Scientist: The target is a bacterial DNA polymerase beta domain-containing protein region: MKTFNEIKKRLSEQKPILLKKYKVNRLGIFGSYVRGDQHQSSDLDVLIDYEDAPSLITLIELEYYLSEIVGVKVDLVTNKGIKPQLKDSIIKEVVYV

The starting nanobody is: QVQLQESGGGLVQAGGSLRLSCAASGRTSSLTLVGWFRQAPGTEREFVAAIDWSDGGTYYADSVKGRFTISIDKAKNTVYLQMNSLKPEDTAVYYCAARVESDIYISFRYWGQGTQVTVSS

Computed backbone of the complex, before any changes:
Amino acid sequence: MKTFNEIKKRLSEQKPILLKKYKVNRLGIFGSYVRGDQHQSSDLDVLIDYEDAPSLITLIELEYYLSEIVGVKVDLVTNKGIKPQLKDSIIKEVVYV
Amino acid sequence: QVQLQESGGGLVQAGGSLRLSCAASGRTSSLTLVGWFRQAPGTEREFVAAIDWSDGGTYYADSVKGRFTISIDKAKNTVYLQMNSLKPEDTAVYYCAARVESDIYISFRYWGQGTQVTVSS
Repeated sequence: MKTFNEIKKRLSEQKPILLKKYKVNRLGIFGSYVRGDQHQSSDLDVLIDYEDAPSLITLIELEYYLSEIVGVKVDLVTNKGIKPQLKDSIIKEVVYV
Repeated sequence: QVQLQESGGGLVQAGGSLRLSCAASGRTSSLTLVGWFRQAPGTEREFVAAIDWSDGGTYYADSVKGRFTISIDKAKNTVYLQMNSLKPEDTAVYYCAARVESDIYISFRYWGQGTQVTVSS
């Protein structure tokens, strides 16, 4: 099982590609990996931000790309897709890369 | 809370056509996006097509654009994938998948059991 620090490092190394190819201007991790209660089957919760919304297909491709880079299944969430009732709890725990 | 059931798979010769169906049941009023993925042996599952449940907007992978058409019959809670000009590389298990209103995630949460499509040369 990959550690939070290993995942964070791998994602940080991809920031130029995320900005240039996927138009992602900020990326954060939240959920079980940040809280330290992940297990072998845990997905990695990733929050992204952008100025101009990527297409659905681009977002699906990005999710696969990130999963390949970090070696665990990534569950991608967009900042604009966060429901209002969840926003505070997610923003409080998110660790930006 | 949503169940998906695929049908319509089978064996077809190259150049032929098949229509896959995905019947949705359960809390279908919560559906936002329904689509198709496929997986051939030894490969990763790949996106094929999706349709927005509310406005009918469609999305296609480049590999199928122009050959496949996704459509919806809301009265029957059913999504169709019309596959024309089939090629041997289209051979795969095709999975119906769905997203619902409560999902904040990009990934599809609900999946069918899959239906085999085999295209012979």

Where do they meet?

Colleague: The nanobody's CDR3 lies against target strand residues D45 and D75 to T78, reaching K83 and L86. Its L33, F47 and Y59 cover a helical patch formed by target L56, I57 and I60. Numbering is sequential along each chain, with no antibody scheme. All structures and binding effects here are computed, and none is measured in a laboratory.

Scientist: What does Y to V at position 105, in CDR3, do?

Colleague: The predicted effect is strongly negative. Binder Y105 hydrogen-bonds to target D45 and rests against D45, D75 and V77. Valine has neither its reach nor its hydroxyl, which may be why no reliable pose emerges.

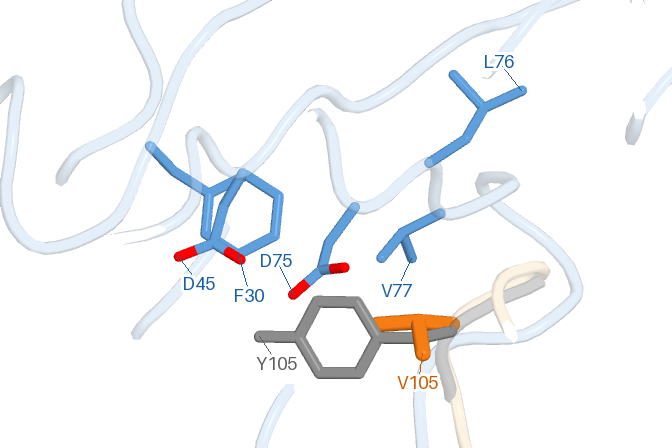
Y to V at position 105 near target D45, D75 and V77, with the old side chain gray, the new one orange and the target blue. Dashes in these pictures mark polar contacts in a single prediction; some don't hold up in repeat predictions, and the text doesn't count them.

Scientist: Next come Y to W at position 59, D to S at 103 and R to K at 109.

Colleague: Predicted affinity is higher, and this becomes the running best. In CDR2, W59 keeps target L56 but loses I57. In CDR3, where neither old residue had a steady contact, S103 grazes target K83 and K109 forms a salt bridge with target D75, despite positive K73 nearby. The bridge plausibly helps, but no replacement can be credited alone.

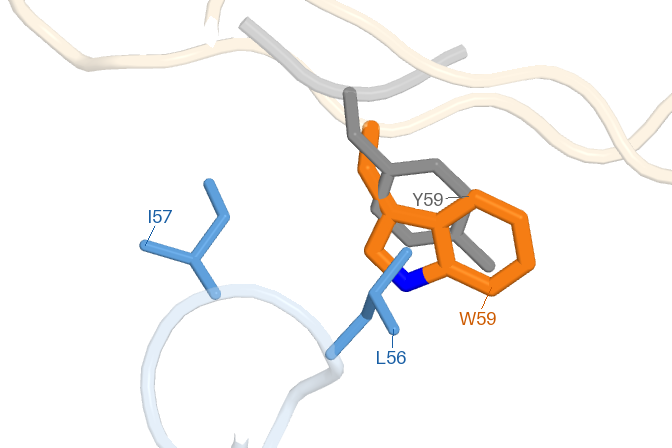
Y to W at position 59, with target L56 and I57.

Scientist: And I to F at position 106, in CDR3?

Colleague: It is inferior by the score. Both residues touch target L59 and L76 and form a backbone hydrogen bond with L76. Phenylalanine trades target T78 for L56 and I60, while binder S107 loses a hydrogen bond to target D75. The larger ring may displace the loop.

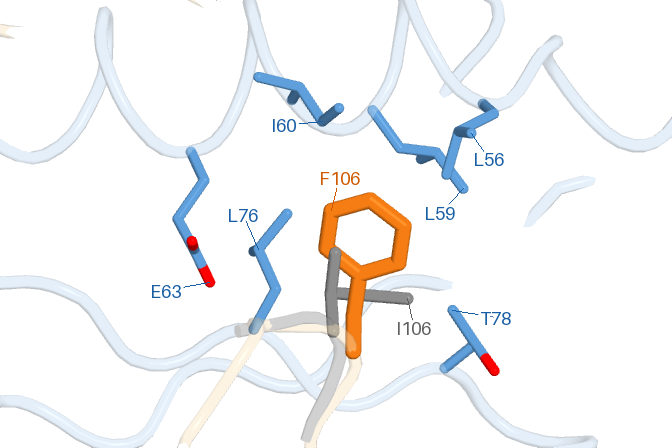
I to F at position 106, with target L56, L59, I60, L76 and T78.

Scientist: What about I to M at position 104, also in CDR3?

Colleague: Predicted affinity is essentially unchanged, so isoleucine stays. Methionine keeps target V77 and L86 and exchanges K83 for F30, I82 and I90. However, binder I106 loses target T78 and the K109 salt bridge disappears, perhaps cancelling the extra hydrophobic contact.

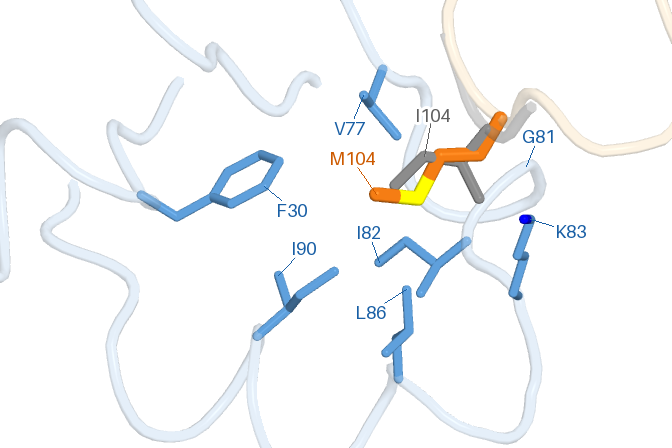
I to M at position 104, with target F30, V77, I82, L86 and I90.

Scientist: Suppose we combine W to Y at position 59, I to F at 104 and I to V at 106.

Colleague: That is expected to reduce affinity greatly. Hydrophobic contacts with target L56, V77 and L76 change at once, and without a trustworthy pose the cause cannot be assigned.

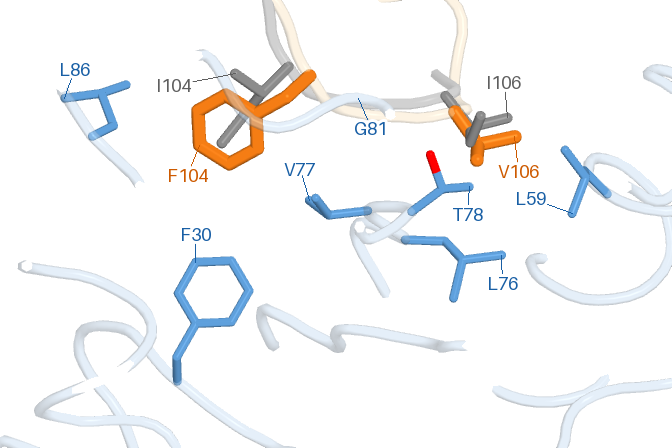
I to F at position 104 and I to V at 106, with target L59, L76, V77 and L86.

Scientist: How does L to F at position 33, in CDR1, fare?

Colleague: Predicted affinity is lower, so leucine stays. Either side chain rests on target L56, and the contacts leave the drop unexplained.

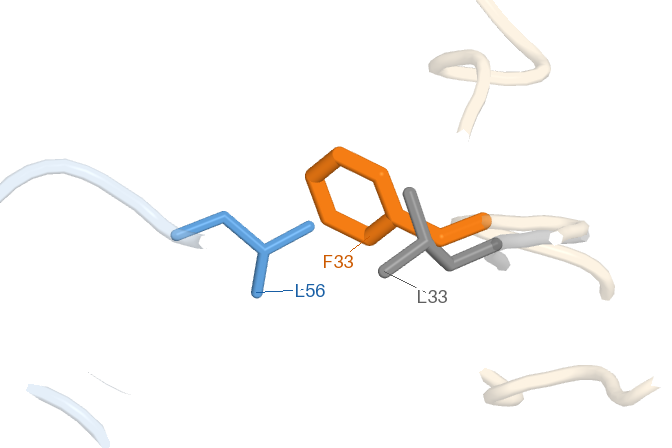
L to F at position 33, with target L56.

Scientist: The next step has R to S at position 99, E to A at 101 and I to N at 106, all in CDR3.

Colleague: It is far inferior by the score, with no dependable pose. Binder R99 had no steady contact, and E101 bonded to target K83 through its backbone, which alanine also has. Polar asparagine beside hydrophobic target L59 and L76 is a reasonable suspect, though it is not isolated.

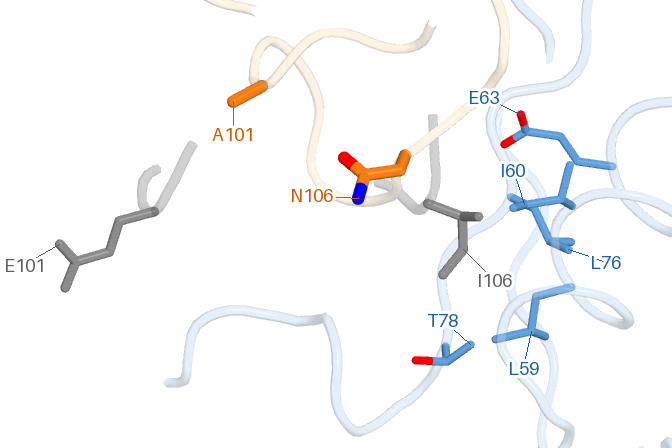
I to N at position 106 and E to A at 101, with target L59, L76 and T78.

Scientist: What happens with Y to M at position 105?

Colleague: Predicted affinity is much lower, and the pose becomes uncertain. Methionine is longer than valine, but it too lacks the ring and hydroxyl that tyrosine presents to target V77, D75 and D45.

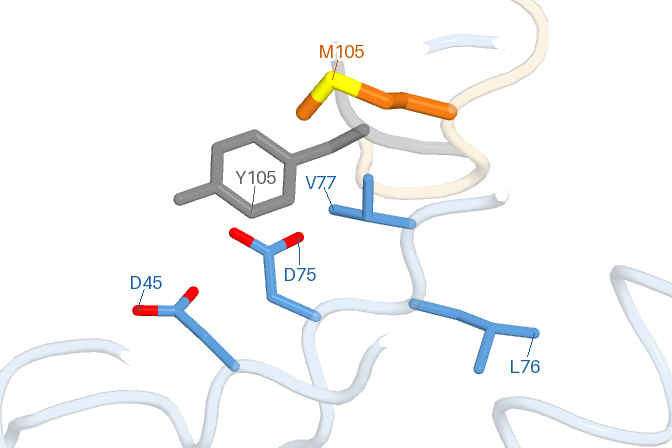
Y to M at position 105, with target D45, D75 and V77.

Scientist: And G to T at position 57, in CDR2?

Colleague: The predicted effect is positive, giving a new running best. Neither residue touches the target steadily, so contacts offer no explanation. Replacing flexible glycine might stiffen the loop.

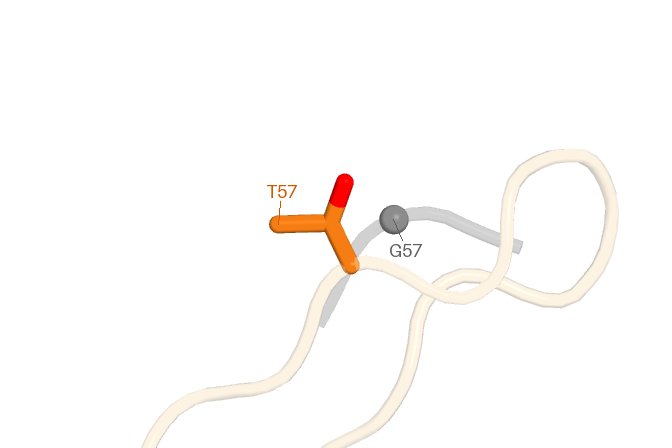
G to T at position 57, with no target residue close enough to draw.

Scientist: What of W to Y at position 59 with I to F at 104?

Colleague: The pair is expected to reduce affinity sharply. Binder Y59 keeps target L56 but loses I57, which W59 touches in the running best. F104 keeps target V77 and L86, swapping K83 for I90. The binder's S107 hydrogen bond to target E63 and K109 bridge to D75 both vanish. A bulky ring may shift CDR3, although either replacement could be responsible.

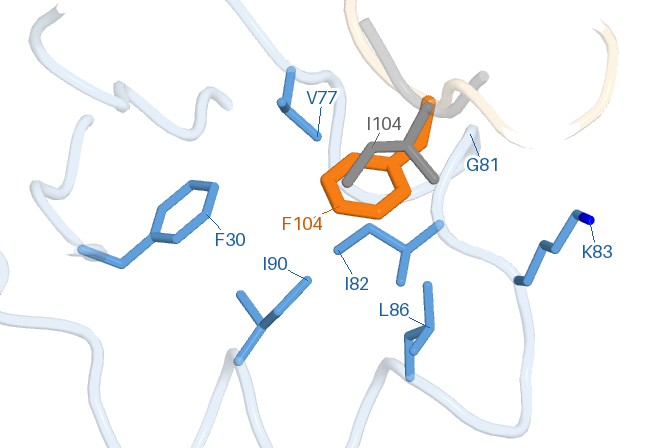
I to F at position 104, with target V77, K83, L86 and I90.

Scientist: Now Y to E at position 105?

Colleague: The predicted effect is heavily negative, with no credible pose. Glutamate again removes the ring and hydroxyl, and its charge probably repels target D45 and D75.

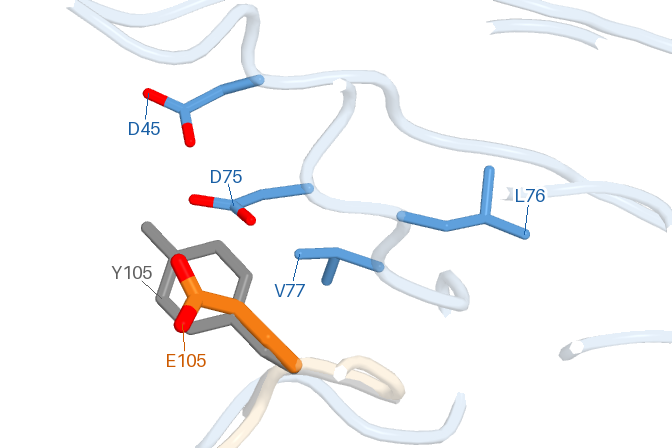
Y to E at position 105, with target D45, D75 and V77.

Scientist: Then R to N at position 99 with S to I at 103?

Colleague: Predicted affinity is far lower, and the pose is unresolved. In the running best, R99 only brushes target L56 and S103 only brushes K83. Such light contacts hardly explain the loss, so these residues may help shape the loop.

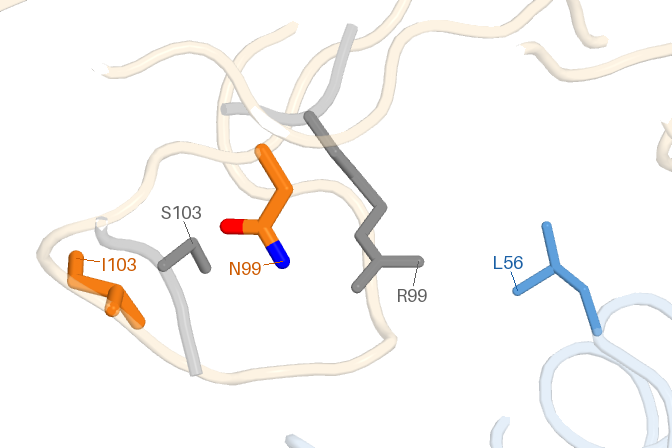
S to I at position 103 and R to N at 99, with target L56.

Scientist: Consider S to T at position 102, I to V at 104 and Y to L at 105.

Colleague: This is much inferior by the score and has no reliable placement. Binder S102 merely skims target K83, while valine shortens the side chain facing target V77 and L86. Losing Y105 could suffice, judging by its single replacements.

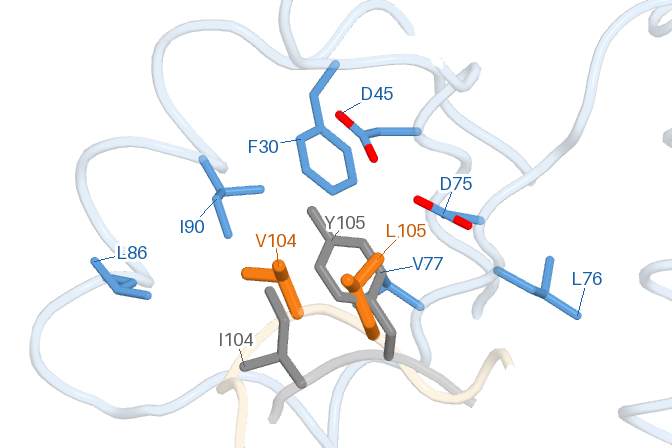
I to V at position 104 and Y to L at 105, with target D45, D75, V77 and L86.

Scientist: How about Y to W at position 105 with S to D at 107?

Colleague: The predicted effect is very negative, and the pose is in doubt. Tryptophan is aromatic but lacks a hydroxyl for target D45. Aspartate puts negative charge where binder S107 bonded to acidic target E63. Either could hurt.

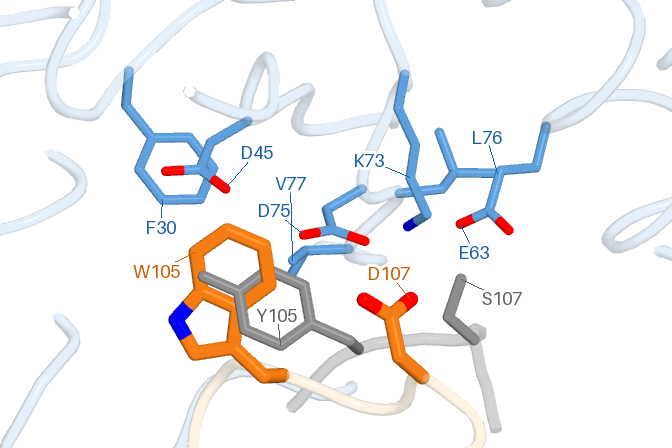
Y to W at position 105 and S to D at 107, laid onto the earlier pose, with target D45, E63 and D75.

Scientist: And T to Y at position 32, in CDR1, with I to V at 106?

Colleague: Together they are expected to enhance affinity, and both enter the running best. Position 32 has no steady contact before or after. V106 gives up target T78 but keeps L59, L76 and the backbone bond. Valine evidently fits here, though which replacement brings the gain is unclear.

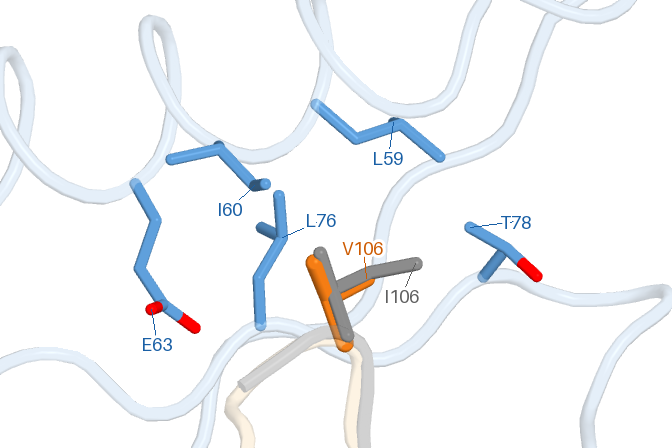
I to V at position 106, with target L59, L76 and T78.

Scientist: What does F to L at position 108, in CDR3, do?

Colleague: Predicted affinity is much lower, with no convincing pose. Binder F108 has only a glancing contact with target I60, so its ring may matter more for supporting the loop.

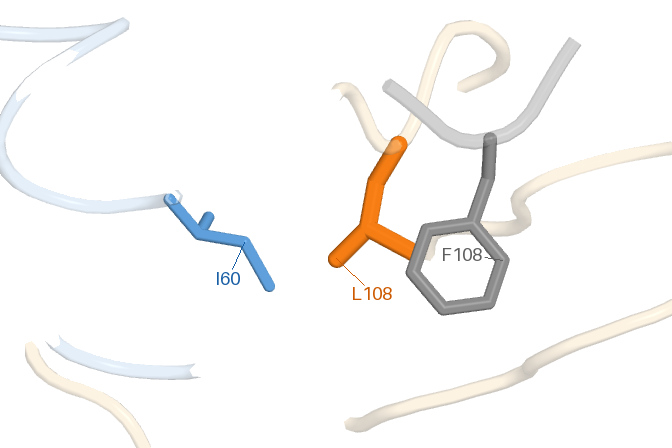
F to L at position 108, with target I60.

Scientist: And S to L at position 103 with K to Y at 109?

Colleague: They are far inferior by the score, leaving the pose unsettled. Tyrosine cannot form lysine's salt bridge to target D75, and leucine adds bulk near target K83. Their effects cannot be separated.

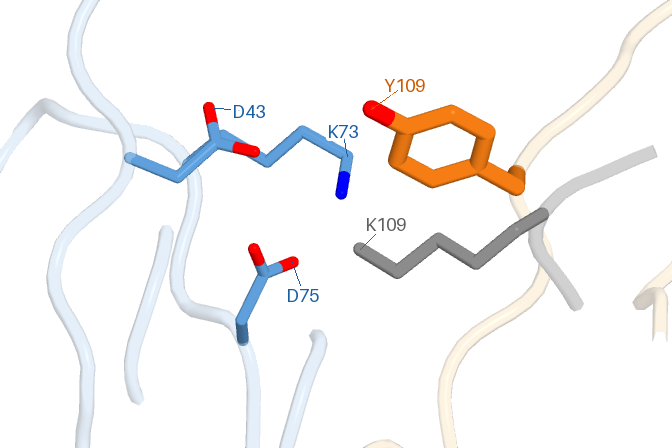
K to Y at position 109, with target D43, K73 and D75.

Scientist: Which design is best overall?

Colleague: The one carrying Y32, T57, W59, S103, V106 and K109. It has a confidently modelled interface and much higher predicted affinity than the start: QVQLQESGGGLVQAGGSLRLSCAASGRTSSLYLVGWFRQAPGTEREFVAAIDWSDGTTWYADSVKGRFTISIDKAKNTVYLQMNSLKPEDTAVYYCAARVESSIYVSFKYWGQGTQVTVSS

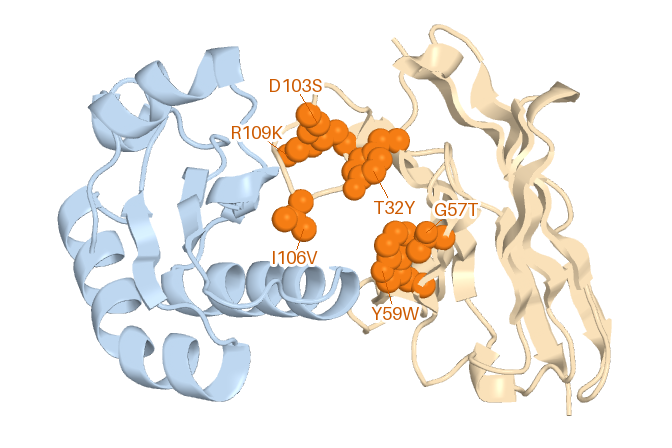
The final complex, with the target pale blue, the binder pale orange and side chains changed from the start as orange spheres.

Scientist: So what does this target want from a binder?

Colleague: The predictions favor a CDR3 with tyrosine at 105 against target D45, D75 and V77. On either side, they favor aliphatic residues: isoleucine or methionine at 104 for target V77 and L86, and valine or isoleucine at 106 for target L59 and L76, with the backbone bonded to L76.

Binder S107 and K109 supply polar partners for target E63 and D75. Hydrophobic binder L33, F47 and W59 cover target L56, I57 and I60, and framework E44 hydrogen-bonds to target Y64. Binder T57 and F108 are favored despite little or no contact.

The predictions argue against replacing Y105 or putting phenylalanine at 33 or 106. Less certainly, since these came in combinations, they disfavor phenylalanine at 104, asparagine at 106, aspartate at 107, bulk at 103 and losing R99 or K109.